A minibinder against inorganic pyrophosphatase

A phenylalanine sat on a strand of our target, inorganic pyrophosphatase from Mesorhizobium japonicum, the only aromatic residue in a site crowded with charges. We will follow a 78-residue minibinder as a script mutated it, each step starting from the best design so far, the baseline. Every structure and outcome here came from a model's prediction, and none from an experiment.

The target sequence was: MRIEAIATGKNPPEDVNVIIEVPIGGEPIKYEMDKEAGTLFVDRFLHTSMRYPGNYGFVPHTLSGDGDPIDVLVCNTRALVPGCVINVRPIGVLVMEDNAGQDEKVIAVPSPKLTLRYENVTEYTHLPEITRQQVQHFFEHYKDLEPGKWVKIEGWHDSKYAKKMIVDAIERAKKGK

The binder, which at first had no reliable pose on the target, began as: QSVFVKLMARRKMKEPRRRAYREYKERAEAAGDEDALERLPEIMLKAAAQALEIVAANLDSMSEEEIFRLVLELMESQ

Predicted structure:
């Protein structure tokens, strides 16, 4: 895969492209893209049996405050093939702190061009409450049995916050090269 | 070093690199070092590339804590 050839989005921050690493509901395996090799590696087998509550990946050509591309959880219901690219709309952010510092997960839904199913979902609060609770519960606990690892949830932020994060991350990535 | 060893080294470096980035950024912010903050992506990329050679050569013997300190020192030397 040529990650560098994949655009950040058609009209970022209103939409972005996400390279999928971990599928919704799959085996508790944390896959990660090696961005120089352009392929997935097994980062680790999770010690819990928890499964990702959405399709998880990153936005190309972005640099978050922790030095990695922006992480995105895509809140659709069908499992996506790891390594595929999906265009999405940001609807919020889940902010947490972990053993390596502050971490943010952008929450998104597939773009209307791909499906009309989410056309009326523009904010994370439009997701069912149980869905939001499952997402938060997953990120809070999926590292619980890993020595020295922990997560503390700080809270949710709206789509305006998510879009600002994306703009800042695009600008930061341009300065990095 | 083989391509595979370097791939494994990049994976082992992920969390220590994030820690070093955060620590360097916080120190630069506290010092009011606007030049360092503006150059932060460049500093991280250069330090990570330099650290990769050392970590790959010592893949089995370096702890995450040692990698964190290495990356942070390299960032500070940029």
């Amino acid at each position: 895969m040529r990650i560098e050839a994949i655009a950040t989005g058609k009209n970022p921050p209103e939409d972005v492209n996400v390279i999928i690493e971990v599928p919704i509901g799959g085996e508790p395996i944390k896959y990660e893209m090696d961005k120089e090799a352009g392929t997935l590696f097994v980062d680790r087998f999770l010690h819990t049996s928890m499964r990702y509550p959405g399709n998880y990946g990153f936005v190309p050509h972005t640099l978050s405050g922790d030095g990695d591309p922006i992480d995105v959880l895509v809140c659709n219901t069908r499992a996506l093939v790891p390594g595929c690219v999906i265009n999405v709309r940001p609807i919020g952010v889940l902010v947490m702190e972990d053993n390596a510092g502050q971490d943010e997960k952008v929450i998104a839904v597939p773009s209307p061009k791909l499906t009309l199913r989410y056309e009326n979902v523009t904010e994370y609060t439009h997701l069912p409450e149980i869905t939001r609770q499952q997402v938060q519960h997953f990120f809070e606990h999926y590292k619980d049995l890993e020595p020295g690892k922990w997560v503390k949830i700080e809270g949710w932020h709206d789509s305006k916050y998510a879009k600002k994060m994306i703009v800042d991350a695009i600008e930061r990535a341009k300065k990095g090269k | 070093q083989s391509v595979f060893v370097k791939l494994m080294a990049r994976r082992k470096m992920k969390e220590p690199r994030r820690r070093a980035y955060r620590e360097y950024k916080e120190r630069a912010e506290a010092a009011g070092d606007e030049d360092a903050l503006e150059r932060l992506p460049e500093i991280m990329l250069k330090a990570a590339a330099q650290a990769l050679e050392i970590v790959a050569a010592n893949l089995d013997s370096m702890s995450e804590e040692e990698i964190f300190r290495l990356v942070l020192e390299l960032m500070e030397s940029q």

The first step was Tyr21Met/Leu45Met, which was expected to leave the complex with the target essentially unchanged. Flexible methionines replaced a ring on the binder's first helix and a branched side chain on its second. Neither version could be placed with confidence, and the starting design remained the baseline.

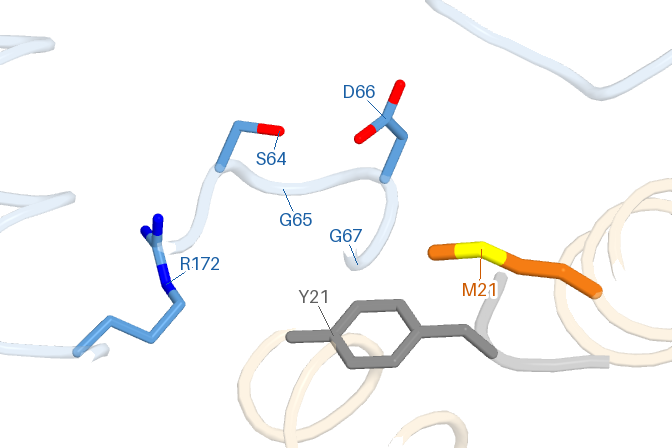
Binder Tyr21Met is shown with the old side chain gray, the new one orange, and target residues, including Gly65, Asp66 and Gly67, blue. These views use one predicted model apiece and draw its polar contacts as dashes; only those that persist from model to model count as bonds in the text.

Next came Leu7Ala/Arg18Val, which you can think of as neutral for predicted binding. Both mutations shortened side chains on the first helix, and one removed a positive charge. The pose stayed uncertain, and neither was kept.

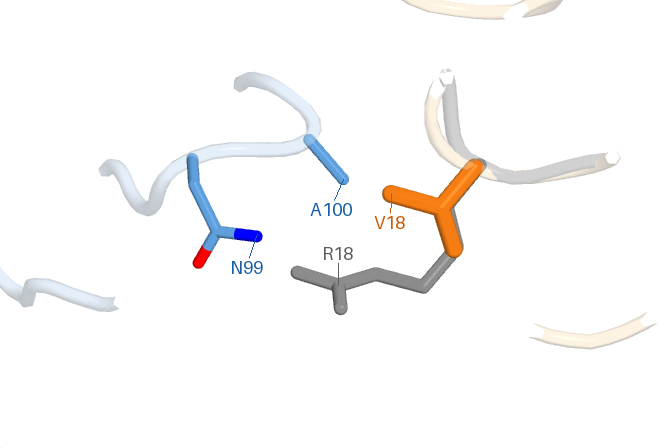
Arg18Val appears near target Asn99 and Ala100, with the old binder laid onto the new pose.

When the binder underwent Leu7Met/Arg18Ile, its complex was predicted to form about as readily as before. The same two positions now held larger hydrophobic residues than in the previous step, but no dependable contacts emerged, and the baseline stood.

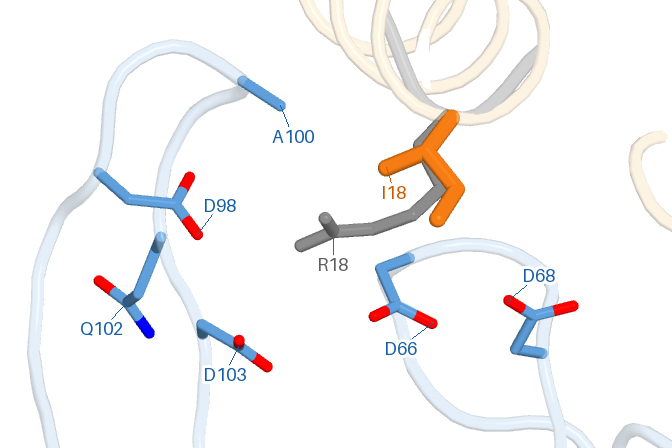
Arg18Ile is shown with target residues including Asp66, Asp68 and Asp98.

For the binder carrying Glu15Arg/Arg17Ala, the modelled association was disfavored relative to the baseline. The pair reversed one charge on the first helix and removed another. Without a trustworthy pose, contacts could not explain the decline, and the pair was dropped.

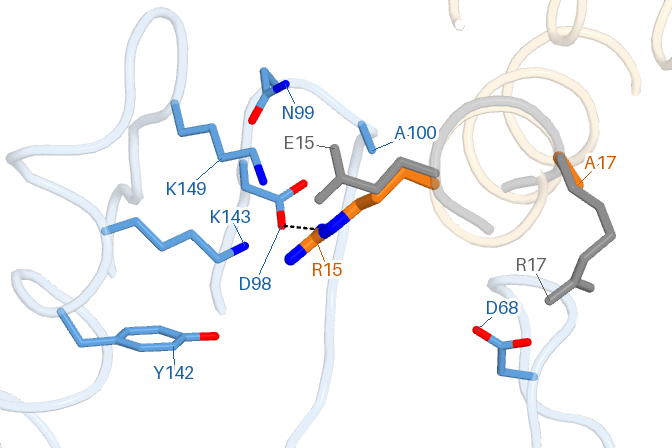
Glu15Arg/Arg17Ala is drawn with target residues including Asp68, Asn99 and Lys149.

Leu7Asp/Tyr21Leu was expected to leave the complex much as it was. The first helix gained an acid and traded an aromatic side chain for an aliphatic one, yet the binder still found no definite place on the target. The baseline did not change.

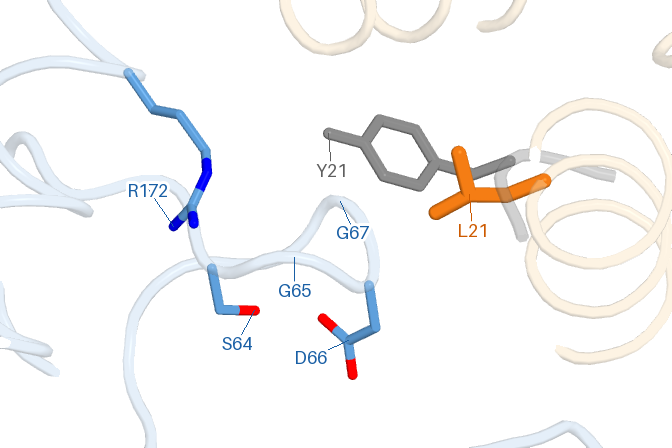
Tyr21Leu is shown beside target Ser64 through Gly67 and Arg172.

Think of Arg17Tyr/Glu42Leu as a downgrade to predicted binding. It took a charge off each helix and was discarded. Both setbacks so far had removed binder Arg17, which hinted that the arginine mattered, though each included another mutation and neither gave a usable pose.

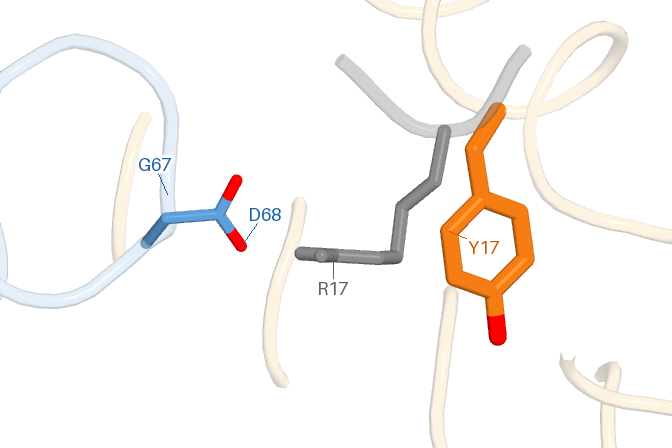
Arg17Tyr appears with target Gly67 and Asp68.

With Arg22Gln/Glu42His, the complex was computed to form about as readily as the baseline's. Again each helix lost a charge, this time to polar replacements. The placement remained unresolved, and the pair was set aside.

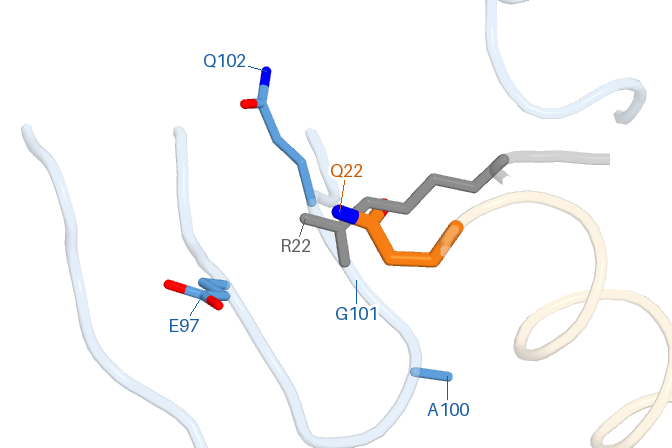
Arg22Gln is shown near target Glu97, Ala100, Gly101 and Gln102.

For the binder carrying Leu7Ala/Met44Phe, the predicted association was favored over the baseline, and now there was a pose to read. Binder Ala7, on the first helix, rested against target Phe41, the phenylalanine we began with. Binder Phe44, on the second helix, lay against Gly67 in a target loop.

A small alanine plausibly let the helix approach the target's ring, while glycine left its backbone open to a flat aromatic face. Leu7Ala had made no difference alongside Arg18Val, but neither of the present mutations was tested alone, so I cannot divide the credit. Both entered the baseline.

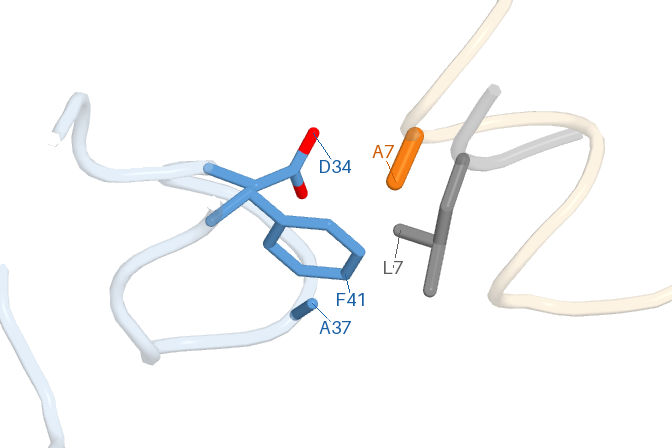
Leu7Ala is drawn with target Asp34, Ala37 and Phe41.

Lys14Arg/Ala28Leu, both on the first helix, was expected to weaken the complex. Binder Lys14 had leaned on target Glu32 and formed a salt bridge with it, close to the like charge of target Lys30. Arginine kept all that and added a bridge to target Asp43, while binder position 28 made no lasting contact in either form. Elsewhere, binder Pro41 came away from target Lys175. The local contacts did not explain the decline, though that distant loss may have contributed. The pair was rejected.

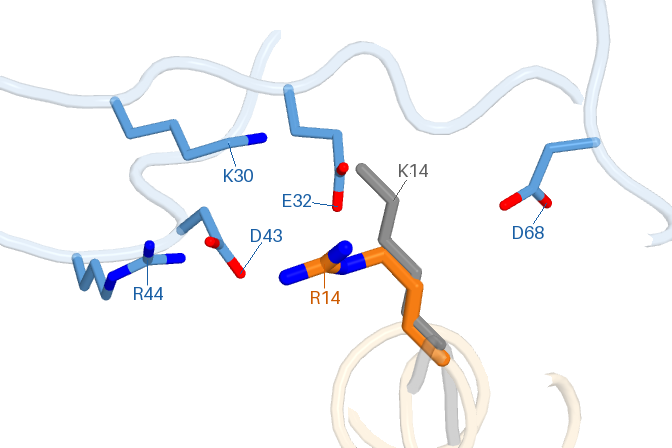
Lys14Arg is shown among target residues including Lys30, Glu32 and Asp43.

You can think of Phe4Asp/Tyr21Thr as neutral for modelled binding. On the first helix, Phe4 had packed against target Phe41, and Tyr21 had covered the target loop at Gly65, Asp66 and Gly67. Their replacements only grazed Phe41 and Gly65, respectively.

Around them, new packing appeared between binder Val3 and target Ala37, and between binder Leu45 and target Leu63. Binder Arg18 left target Asp68 to lie against Asp66, and binder Lys14 lost its packing on target Glu32. Gains and losses perhaps cancelled, and the baseline stayed.

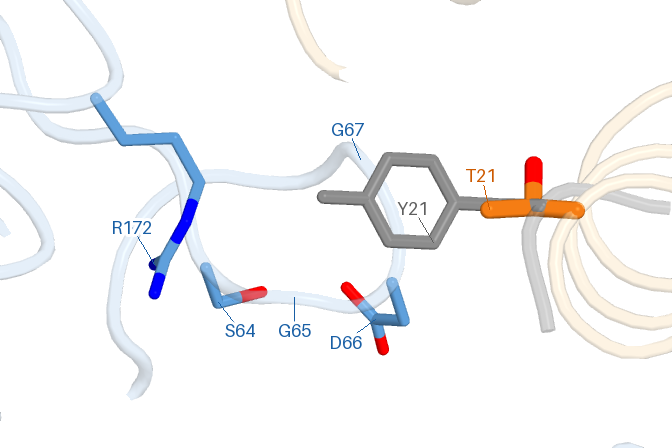
Tyr21Thr appears beside target Ser64 through Gly67 and Arg172.

When the binder underwent Arg18His alone, the complex was predicted to form less readily. From the first helix, the arginine had made salt bridges to target Asp66, Asp68 and Asp98, touched Ala100 and hydrogen-bonded to the backbone of Gln102. Histidine only packed against Asp66 and bonded to its backbone. Links from binder Glu15 to target Asn99 and from binder Arg22 to target Glu97 also disappeared. A shorter, mostly uncharged side chain apparently could not serve this acidic cluster, and arginine stayed.

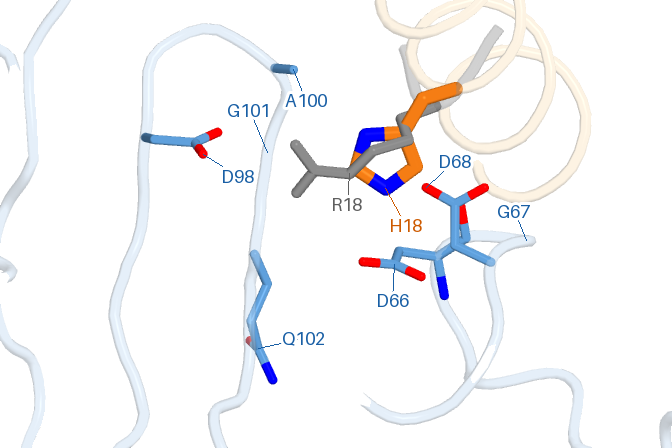
Arg18His is shown with target residues including Asp66, Asp68, Asp98 and Gln102.

For the binder carrying Lys14Asn, the computed association was disfavored relative to the baseline. Asparagine offered target Glu32 a hydrogen bond in place of lysine's salt bridge and packing. Along the same helix, binder Phe4, Glu15 and Arg18 lost contacts with target Phe41, Asn99 and Asp98, respectively. Reach and positive charge seemed to be worth more than relief from nearby target Lys30, and the lysine was retained.

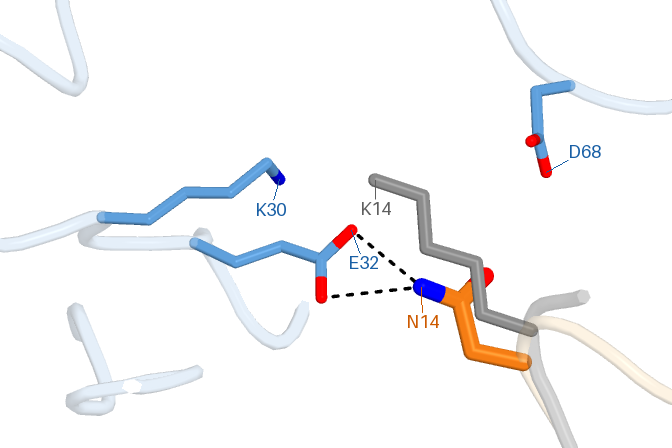
Lys14Asn is drawn with target Lys30, Glu32 and Asp68.

Tyr21Leu, on its own, was expected to strengthen the complex greatly. Where tyrosine had spread across target Gly65, Asp66 and Gly67, leucine rested on Asp66 alone. Binder Arg18 gave up its packing and salt bridge with target Asp68 and settled against Asp66, while binder Leu45 reached target Leu63.

My inference is that leucine let its neighbors seat better while still touching the loop. Threonine had accompanied similar shifts, but it scarcely reached the loop and came with the loss of Phe4. Leucine and methionine had both been tried here without benefit, though with other mutations and in a binder that lacked a settled pose. Context evidently mattered, and Tyr21Leu joined the baseline.

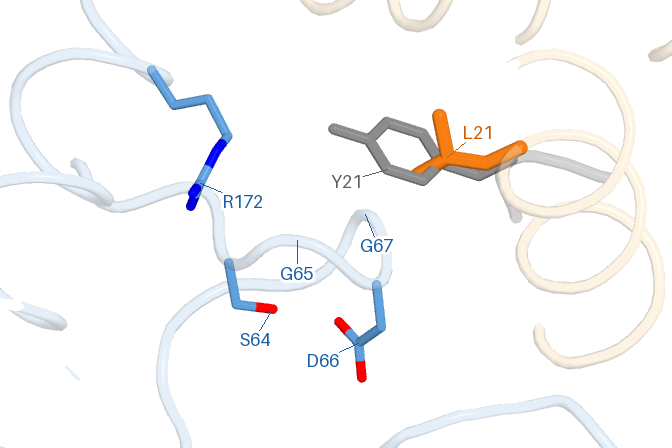
Tyr21Leu is shown with target residues including Gly65, Asp66 and Gly67.

Think of Phe4Gln/Arg18Gln as a downgrade to expected binding. At binder position 4, glutamine lost the packing on target Phe41 and found no stable partner. At position 18, a hydrogen bond to target Asp68 replaced the salt bridges to Asp66 and Asp98 and the contacts with Ala100 and Gln102. Binder Arg19 also left target Ala100. The histidine result made the missing arginine a likely cause, although Phe4Gln could have contributed. Neither was kept.

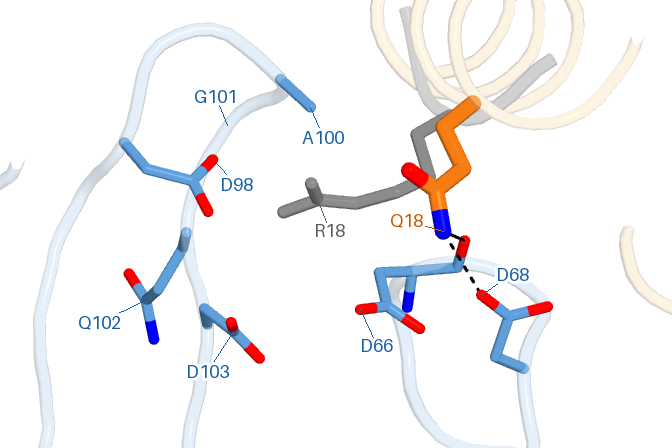
Arg18Gln appears among target residues including Asp66, Asp68 and Asp98.

With Arg10Gln/Leu45Glu, the complex was predicted to form far less readily, and the binder could no longer be placed reliably. Arg10, on the first helix, had formed a salt bridge with target Asp34 and lain against Glu36. Leu45, on the second, had nestled against target Leu63 and Gly176. Breaking an ion pair or putting a charge into a nonpolar contact could each have been costly, and this step could not separate them. The baseline held.

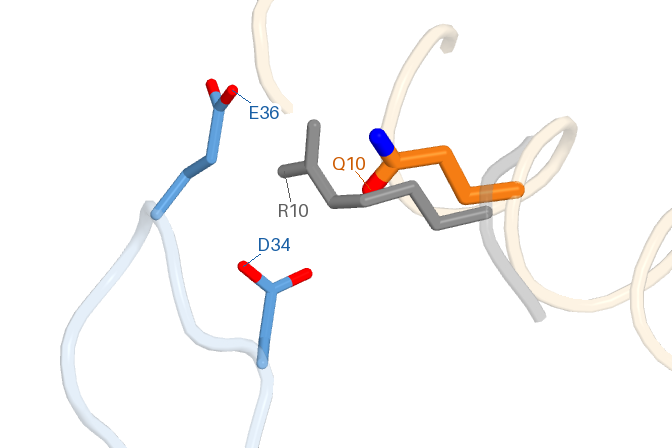
Arg10Gln is shown beside target Asp34 and Glu36.

For the binder carrying Glu42Lys/Ala48Gln, both on the second helix, the modelled association was favored over the baseline. Glu42 had only brushed target Lys175 and Gly176, and lysine did the same while also skimming Lys177. Binder position 48 had no persistent contact before or after. Farther off, binder Met8 gained packing on target Phe41, and binder Arg19 lost it on target Ala100. A more positive binder might have suited this largely acidic site, but the contacts at the mutated positions did not explain the gain. Both mutations were carried forward.

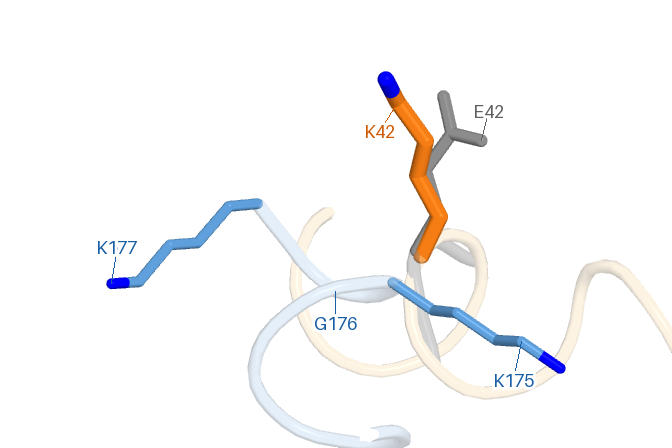
Glu42Lys is drawn with target Lys175, Gly176 and Lys177.

The best design overall therefore carried Leu7Ala/Tyr21Leu/Glu42Lys/Met44Phe/Ala48Gln. It had a confidently modelled interface and was predicted to bind far better than the start.

Its sequence was: QSVFVKAMARRKMKEPRRRALREYKERAEAAGDEDALERLPKIFLKAQAQALEIVAANLDSMSEEEIFRLVLELMESQ

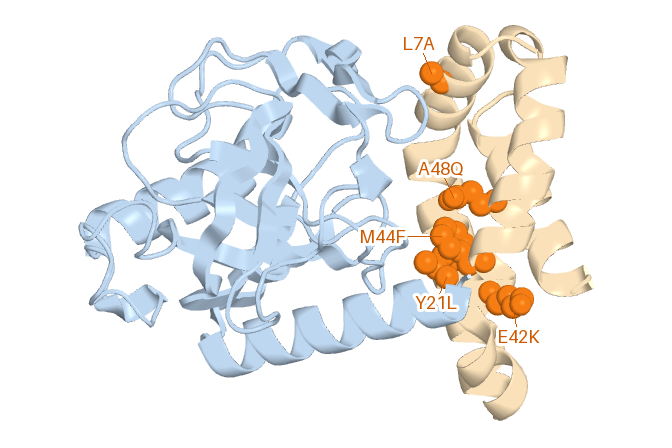
The whole final complex is shown with the target pale blue, the binder pale orange, and side chains that differ from the start as orange spheres.

So what did this target want? The predictions favored a first helix with long, positive side chains facing the target's acids: binder Arg10 at Asp34, Arg11 at Asp43, Lys14 at Glu32, Arg17 at Asp68, and Arg18 at Asp66 and Asp98. Single mutations supported Lys14 and Arg18 most directly. The favored design also surrounded target Phe41 with nonpolar binder residues, Phe4, a small Ala7 and Met8, and its clearest single gain came from leucine in place of tyrosine at position 21, against target Asp66.

On the second helix, the predictions favored an aromatic Phe44 over target Gly67 and a hydrophobic Leu45 against target Leu63 and Gly176, with binder Glu38 and Pro41 meeting target Lys175. They argued against shorter, neutral residues at binder positions 14 and 18, and strongly against removing Arg10 while making position 45 acidic. They also gave reason not to judge a mutation by its own contacts alone, since a design that added a salt bridge fared worse, and a side chain that touched less of the target fared far better.